# Mutating a nanobody against ribosomal protein bS6

The target, small ribosomal subunit protein bS6 from Spirochaetia: MKNYELITILKESESVEETVNTVQEIIKRYNGQVSNQETWGRKNLNYARQDINTGSFHLFQCKMPAESVKEVARELKIQGGLLQFMIKAVA

The starting nanobody (both chains are numbered sequentially): QVQLVESGGGLVQAGGSLRLSCAASGFTFSDYHMAWFRRAPGKEREFVAAITRRRGSPFYTDSVKGRFTISRDHAKNTVSLQMNSLRPEDTAVYYCAALEPRHLDSSKDPLIYWGQGTRVTVSA

Predicted complex (target, then binder):
Amino acid sequence: MKNYELITILKESESVEETVNTVQEIIKRYNGQVSNQETWGRKNLNYARQDINTGSFHLFQCKMPAESVKEVARELKIQGGLLQFMIKAVA
Amino acid sequence: QVQLVESGGGLVQAGGSLRLSCAASGFTFSDYHMAWFRRAPGKEREFVAAITRRRGSPFYTDSVKGRFTISRDHAKNTVSLQMNSLRPEDTAVYYCAALEPRHLDSSKDPLIYWGQGTRVTVSA
């Protein structure tokens, strides 16, 4: 079991809650455990501005077997609610 | 009053390098994740790189991985983006952002603070 940080960028036009739950389910399916979750700032102070489509950032701090990372990444690539994701080992 | 002031943009030939800097004030710098986004002409603002608040763990979009390096300096309250091996596709206005972390269950959306942007033009 190693510690990982997974950052996902979610489509704002999708159900954010549903997509977040699917990511958690994928991690658990491959013997991972999510220890903490953060939503990173995405709400700007001025709705009149037209730069609104940056996606929604979510951090998952988790533990999983190192051999599970490839399988988790493979399943995340096919999730329609994700724009992209980044996963890395944490020391 | 939160302020983020970018500098270091300019015109550079493909294959060249630039270092962007962002001076932060008006908040406890170590409590915020810092990031760089960019907007190319006619496109939406896109994520480039982020660095976490305490440990300084960096993350990069695939297209810049290995070429760009994000770093932060808690003594100077700055975040930097070293951009190497620049390509014409990197041409954009680059924005510094301070990202408020919140627990997923929070009823309030976490805030993002933006700088004014600095223009980078990479010529062929």

All structures and binding effects here come from computation rather than measurement.

1. Q: Asp109, in the binder's CDR3 loop, lies against target Lys43. What does Asp109Glu do? A: The mutation is predicted to be beneficial and is kept. Glu109 still meets Lys43, while binder Ala50 gains contact with target Trp40, and binder Leu104 with target Val20. The longer acid may reach the lysine with less strain on the loop.

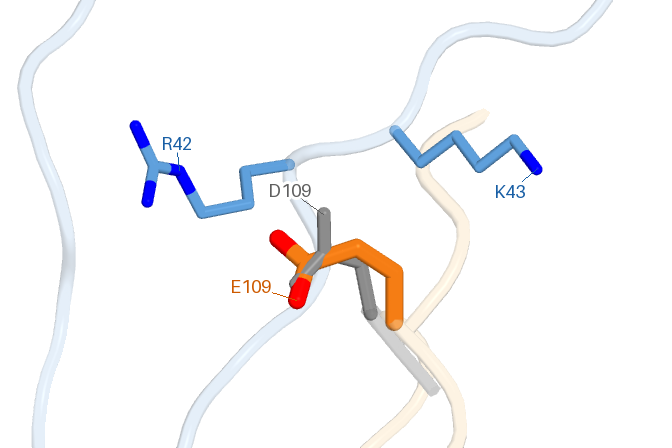
Asp109Glu beside target Arg42 and Lys43, with the old side chain gray, the new one orange and target residues blue. Dashes in these pictures mark polar contacts in a single prediction; the text follows the consensus of the predictions, so the two can differ.

2. Q: In CDR3, Pro110 rests on target Thr39, Trp40 and Gly41 and forms backbone hydrogen bonds with Arg42 and Lys43, while binder Tyr113 has no steady contact. How do Pro110His and Tyr113Phe fare together? A: The candidate ranks far below the best design so far. Both new residues only graze the target, and those backbone bonds disappear. Losing proline is the likelier cause, though the pair cannot establish that.

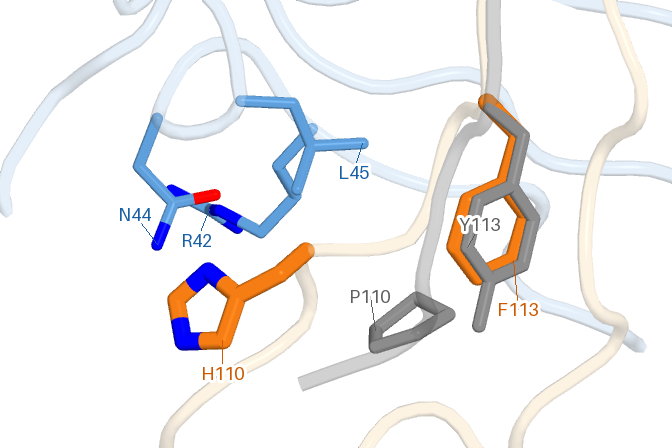
Pro110His and Tyr113Phe near target Arg42, Asn44 and Leu45, with the old binder laid onto the new pose.

3. Q: What if Pro110Ile alone replaces that binder proline, along target Thr39 to Lys43? A: Predicted affinity is far lower. No reliable binding arrangement emerges, so there are no new contacts to inspect. A branched side chain may fit poorly where the compact ring sat.

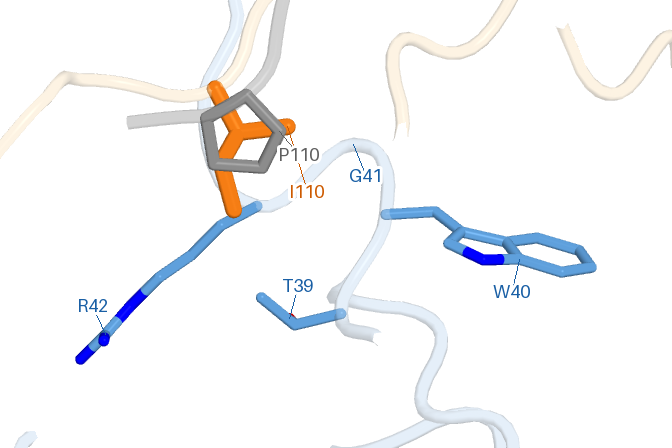
Pro110Ile with target Thr39, Trp40, Gly41 and Arg42.

4. Q: His103 in CDR3 hydrogen-bonds to target Asn36. What follows from His103Phe? A: The modelled interaction gets weaker. Phe103 only brushes target Asn36 and Gln37, and contacts shift elsewhere. A phenyl ring lacks histidine's hydrogen-bonding nitrogens, which probably accounts for part of the loss.

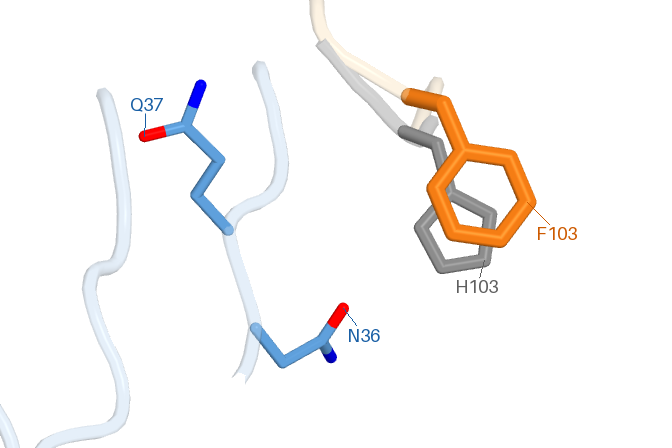
His103Phe beside target Asn36 and Gln37.

5. Q: The backbone of CDR2 Pro58 hydrogen-bonds to target Lys88, and binder Glu109 touches target Lys43. Where does a candidate with Pro58Thr and Glu109Asp rank? A: It ranks lower. Thr58 adds a hydrogen bond to Lys88, but the contacts gained in candidate 1 vanish. Undoing that earlier mutation plausibly explains the drop, leaving threonine's own effect unknown.

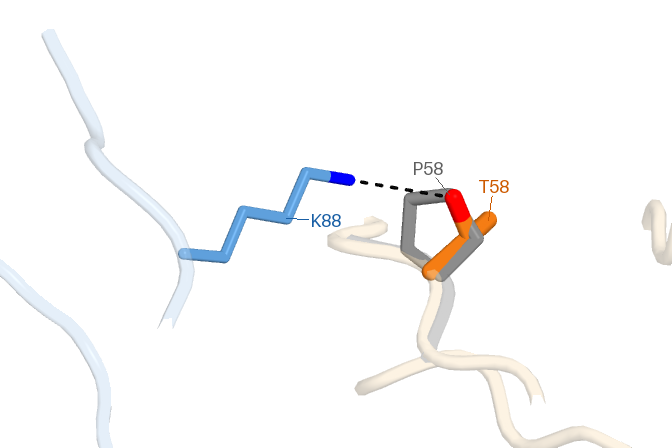
Pro58Thr next to target Lys88.

6. Q: His33 in CDR1 lies against target Trp40 and hydrogen-bonds to it and to Glu38, while CDR3 Leu111 touches target Lys43 and Leu45. What happens with His33Ala and Leu111Ile? A: Predicted affinity is higher, and both mutations carry forward. Ala33 still touches Trp40 without the hydrogen bonds, and Ile111 retains only Leu45. These contacts do not explain the gain, and neither mutation can be credited alone.

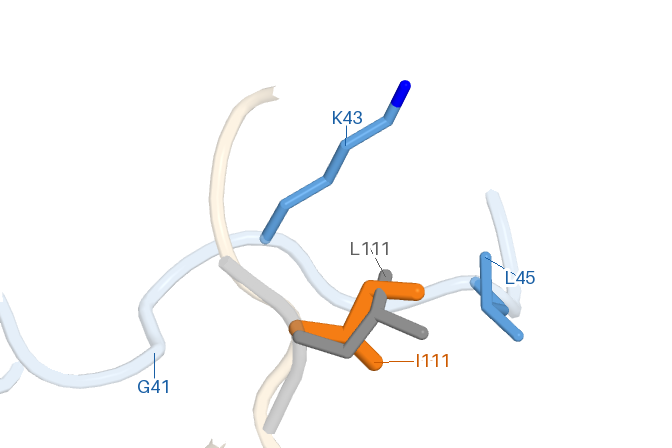
Leu111Ile with target Gly41, Lys43 and Leu45.

7. Q: Phe59 in CDR2 covers the target's strand residues Glu5, Ile7, Met86 and Lys88. How does Phe59Ile compare? A: It ranks far worse, and the binder cannot be placed with confidence. Isoleucine is also hydrophobic, but a broad, flat ring probably spans this patch in a way it cannot.

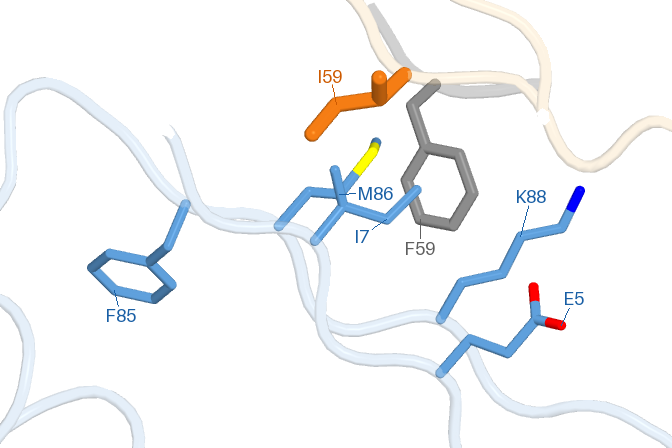
Phe59Ile among target Glu5, Ile7, Met86 and Lys88.

8. Q: In CDR3, His103 now only skims target Gln37, and Leu104 touches Val20 on a target helix. What is the effect of His103Pro with Leu104Tyr? A: The pair is predicted to be deleterious. Pro103 makes little contact, while Tyr104 keeps Val20, reaches target Gln37 and His58, and bonds to the Gln37 backbone. Contacts with target Trp40, Lys88 and Ile52 are lost elsewhere, so the local gains may come at the expense of overall fit.

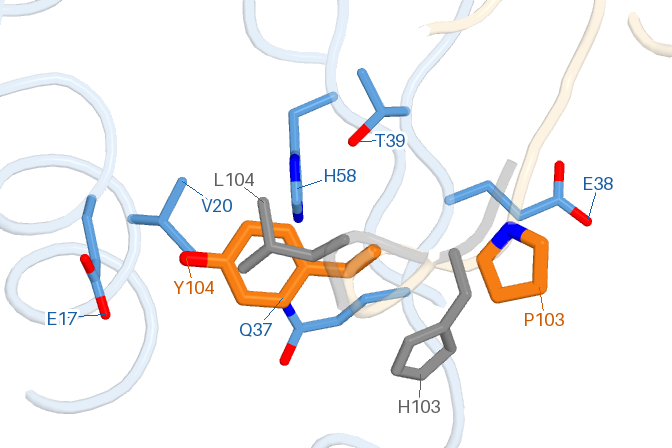
His103Pro and Leu104Tyr near target Val20, Gln37, Glu38 and His58.

9. Q: Binder Pro110 sits on target Thr39, Trp40 and Gly41, with backbone bonds to Arg42 and Lys43. What does Pro110Gly do? A: The candidate ranks worse. Glycine preserves the backbone bonds but gives up the ring's packing. That loss, together with a more flexible loop, is the likely cost.

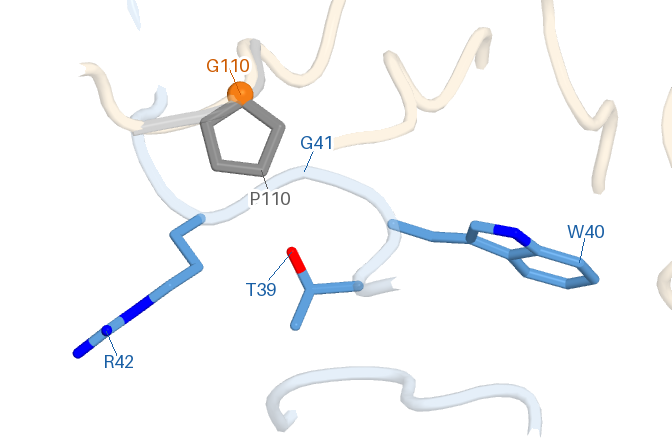
Pro110Gly beside target Thr39, Trp40, Gly41 and Arg42.

10. Q: Ser57 in CDR2 hydrogen-bonds to target Glu5 and Lys88. How does Ser57Thr fare? A: The modelled interaction gets stronger, making this the best design so far. Thr57 keeps the Glu5 bond and nestles against target Lys88 and Val90, while binder Arg55 gains a salt bridge to Glu5 and contact with Val90. The added methyl group seems to supply packing while the hydroxyl stays useful.

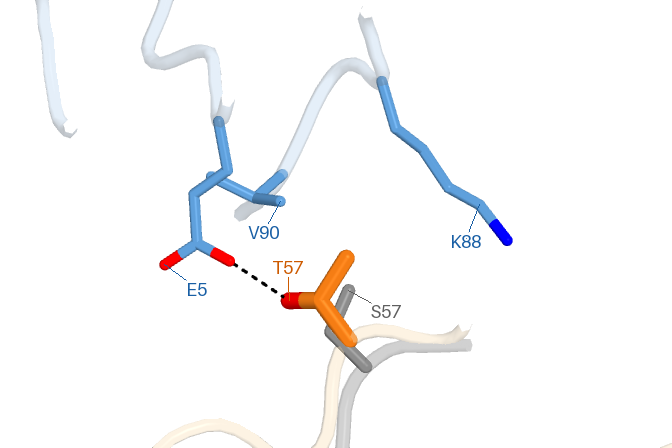
Ser57Thr with target Glu5, Lys88 and Val90.

11. Q: Thr52 in CDR2 contacts target Trp40 and Leu59. What comes of Thr52Ser? A: Predicted affinity is lower. Ser52 still touches Trp40 and gains a hydrogen bond to target Glu5, but loses Leu59. Threonine's methyl group apparently does more in this hydrophobic spot than the new bond can.

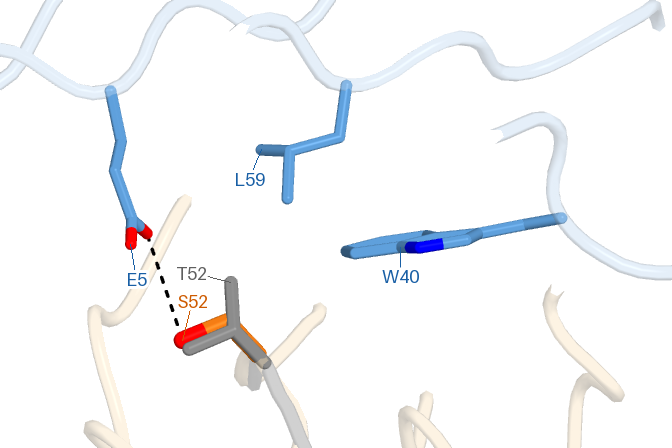
Thr52Ser near target Glu5, Trp40 and Leu59.

12. Q: Binder Thr52 meets target Trp40 and Leu59, and binder Phe59 meets target Glu5, Ile7, Met86 and Lys88. Where do Thr52Met and Phe59Ile leave the design? A: It ranks far lower, with no dependable model of the complex. Phe59Ile alone has a similar effect, so little can be concluded about methionine.

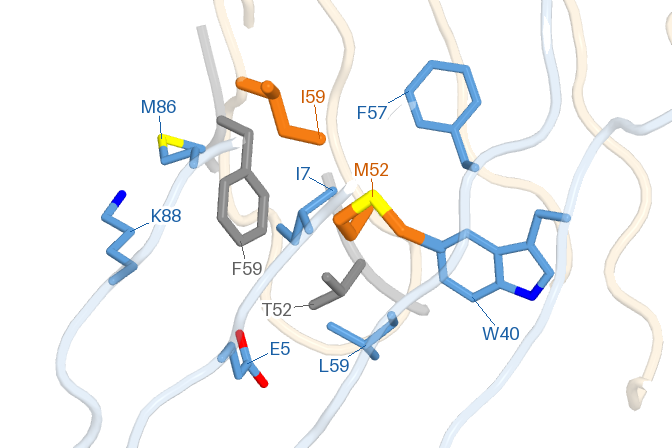
Thr52Met and Phe59Ile among target Ile7, Trp40, Leu59, Met86 and Lys88.

13. Q: Binder Phe59 covers the patch around target Ile7 and Met86, and binder Pro110 rests on target Trp40 and Gly41. What about Phe59Arg with Pro110Gly? A: This combination is predicted to be strongly deleterious, and the binder's placement becomes uncertain. Pro110Gly alone costs less in candidate 9, suggesting that a charged, flexible arginine is a poor substitute for the aromatic ring.

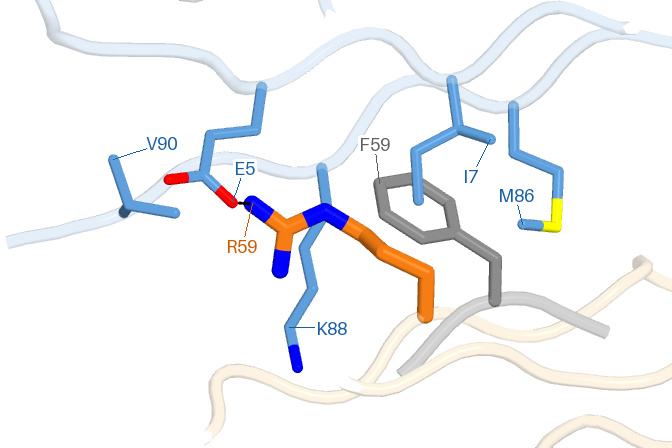
Phe59Arg with target Glu5, Ile7, Met86, Lys88 and Val90.

14. Q: Ala33 in CDR1 touches target Trp40. How does the design respond to Ala33Leu? A: The modelled interaction gets much weaker, and no convincing bound arrangement is found. Leucine may crowd the tryptophan. Since the flat, polar histidine of the starting design fits here, shape probably matters as well as size.

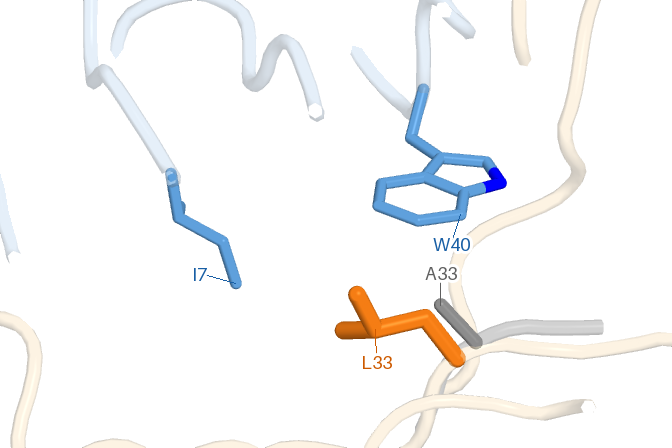
Ala33Leu beside target Ile7 and Trp40.

15. Q: Binder Ala33 adjoins target Trp40, while CDR3 Ile112 lies along target Gly41, Arg42 and Asn44 and pairs with the Lys43 backbone. What do Ala33Tyr and Ile112Leu do? A: Predicted affinity is far lower, and the complex is too uncertain to reveal contacts. Crowding by tyrosine would echo candidate 14, but the altered branching at binder position 112 could also contribute.

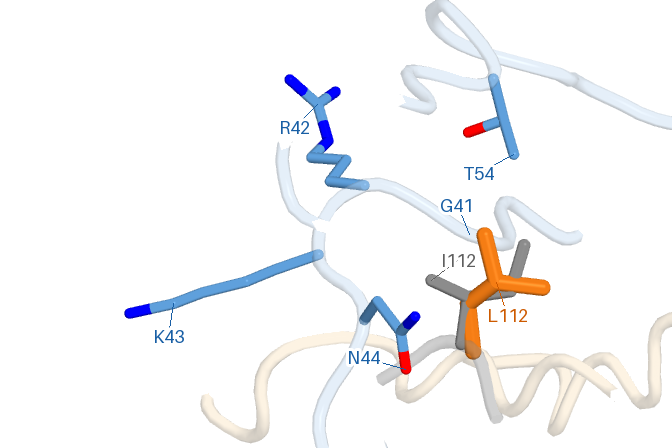
Ile112Leu near target Gly41, Arg42, Lys43, Asn44 and Thr54.

16. Q: With Thr57 now in the binder, its Pro110 touches target Trp40 and Gly41. How does Pro110Gly rank in this setting? A: It ranks lower, as before. The backbone bonds to target Arg42 and Lys43 survive, but the ring's packing goes, and binder Pro101, Leu104 and Glu109 lose contacts, although Glu109 picks up Arg42. Proline may therefore help position the wider loop.

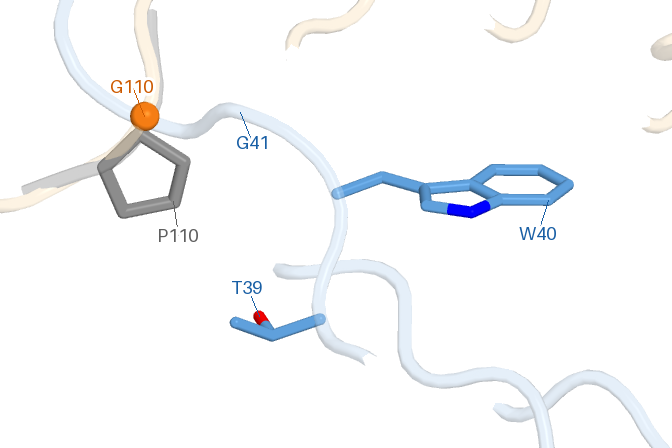
Pro110Gly with target Thr39, Trp40 and Gly41.

17. Q: Binder Thr57 bonds to target Glu5 and touches Lys88 and Val90, while binder Leu104 meets target Glu17 and Val20. What results from Thr57Ser with Leu104Tyr? A: The candidate ranks far worse. Ser57 keeps only the Glu5 bond, and binder Arg55 loses its salt bridge. Tyr104 makes the same contacts as in candidate 8 and leaves Glu17. Reversing candidate 10 probably explains part of the drop, and tyrosine, never tested alone, may add to it.

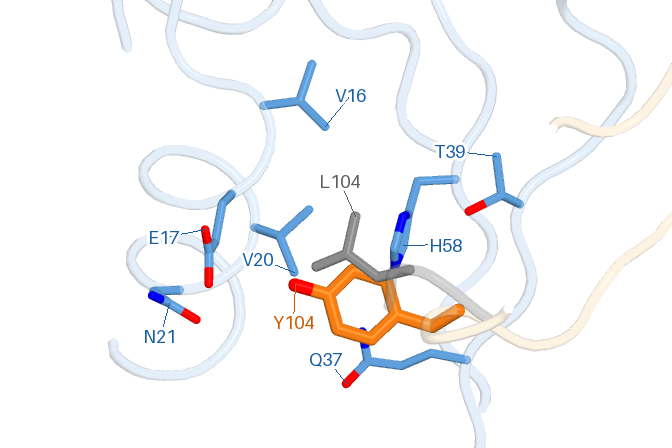
Leu104Tyr among target Glu17, Val20, Gln37 and His58.

The best design overall is candidate 10, which carries His33Ala, Ser57Thr, Asp109Glu and Leu111Ile. It ranks far better than the start, and its interface is predicted with confidence.

Its sequence: QVQLVESGGGLVQAGGSLRLSCAASGFTFSDYAMAWFRRAPGKEREFVAAITRRRGTPFYTDSVKGRFTISRDHAKNTVSLQMNSLRPEDTAVYYCAALEPRHLDSSKEPIIYWGQGTRVTVSA

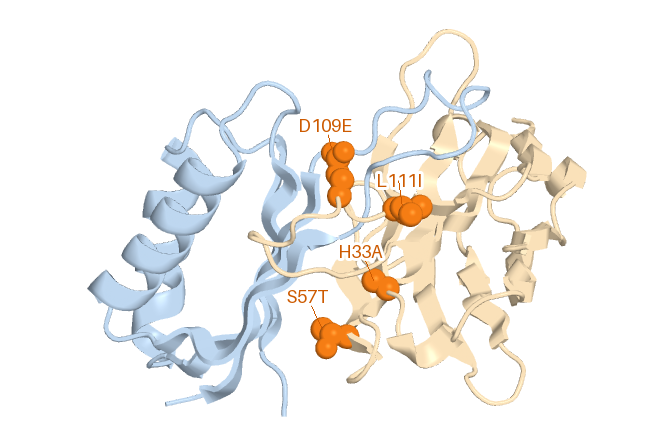
The whole final complex, with the target pale blue, the binder pale orange and side chains that differ from the start as orange spheres.

Against this target, the predictions favor a CDR3 that pairs backbone to backbone with target Thr39 to Lys43, through binder Glu100, Arg102, Pro110 and Ile112. Within that loop, proline ranks best of the residues tried at 110, and glutamate beats aspartate at 109. In CDR2, they favor aromatic Phe59 over target Ile7 and Met86, and threonine rather than serine at binder positions 52 and 57, where a methyl group adds packing.

Target Trp40 is surrounded by binder Ala33, Ala50, Thr52, Leu99 and Pro110, with the small Ala33 favored jointly with Ile111. The binder's framework residues Phe37, Phe47 and Trp114 add packing, and its Arg53 and Arg55 form salt bridges to target Glu38 and Glu5, though no candidate varies them.

The predictions argue against replacing binder Pro110 or Phe59, putting leucine at 33 or putting phenylalanine at 103. Tyrosine at 33 or 104 is suspect too, on the weaker evidence of paired mutations. They favor keeping the existing close fit, since an extra hydrogen bond often accompanies a lower rank when packing is lost.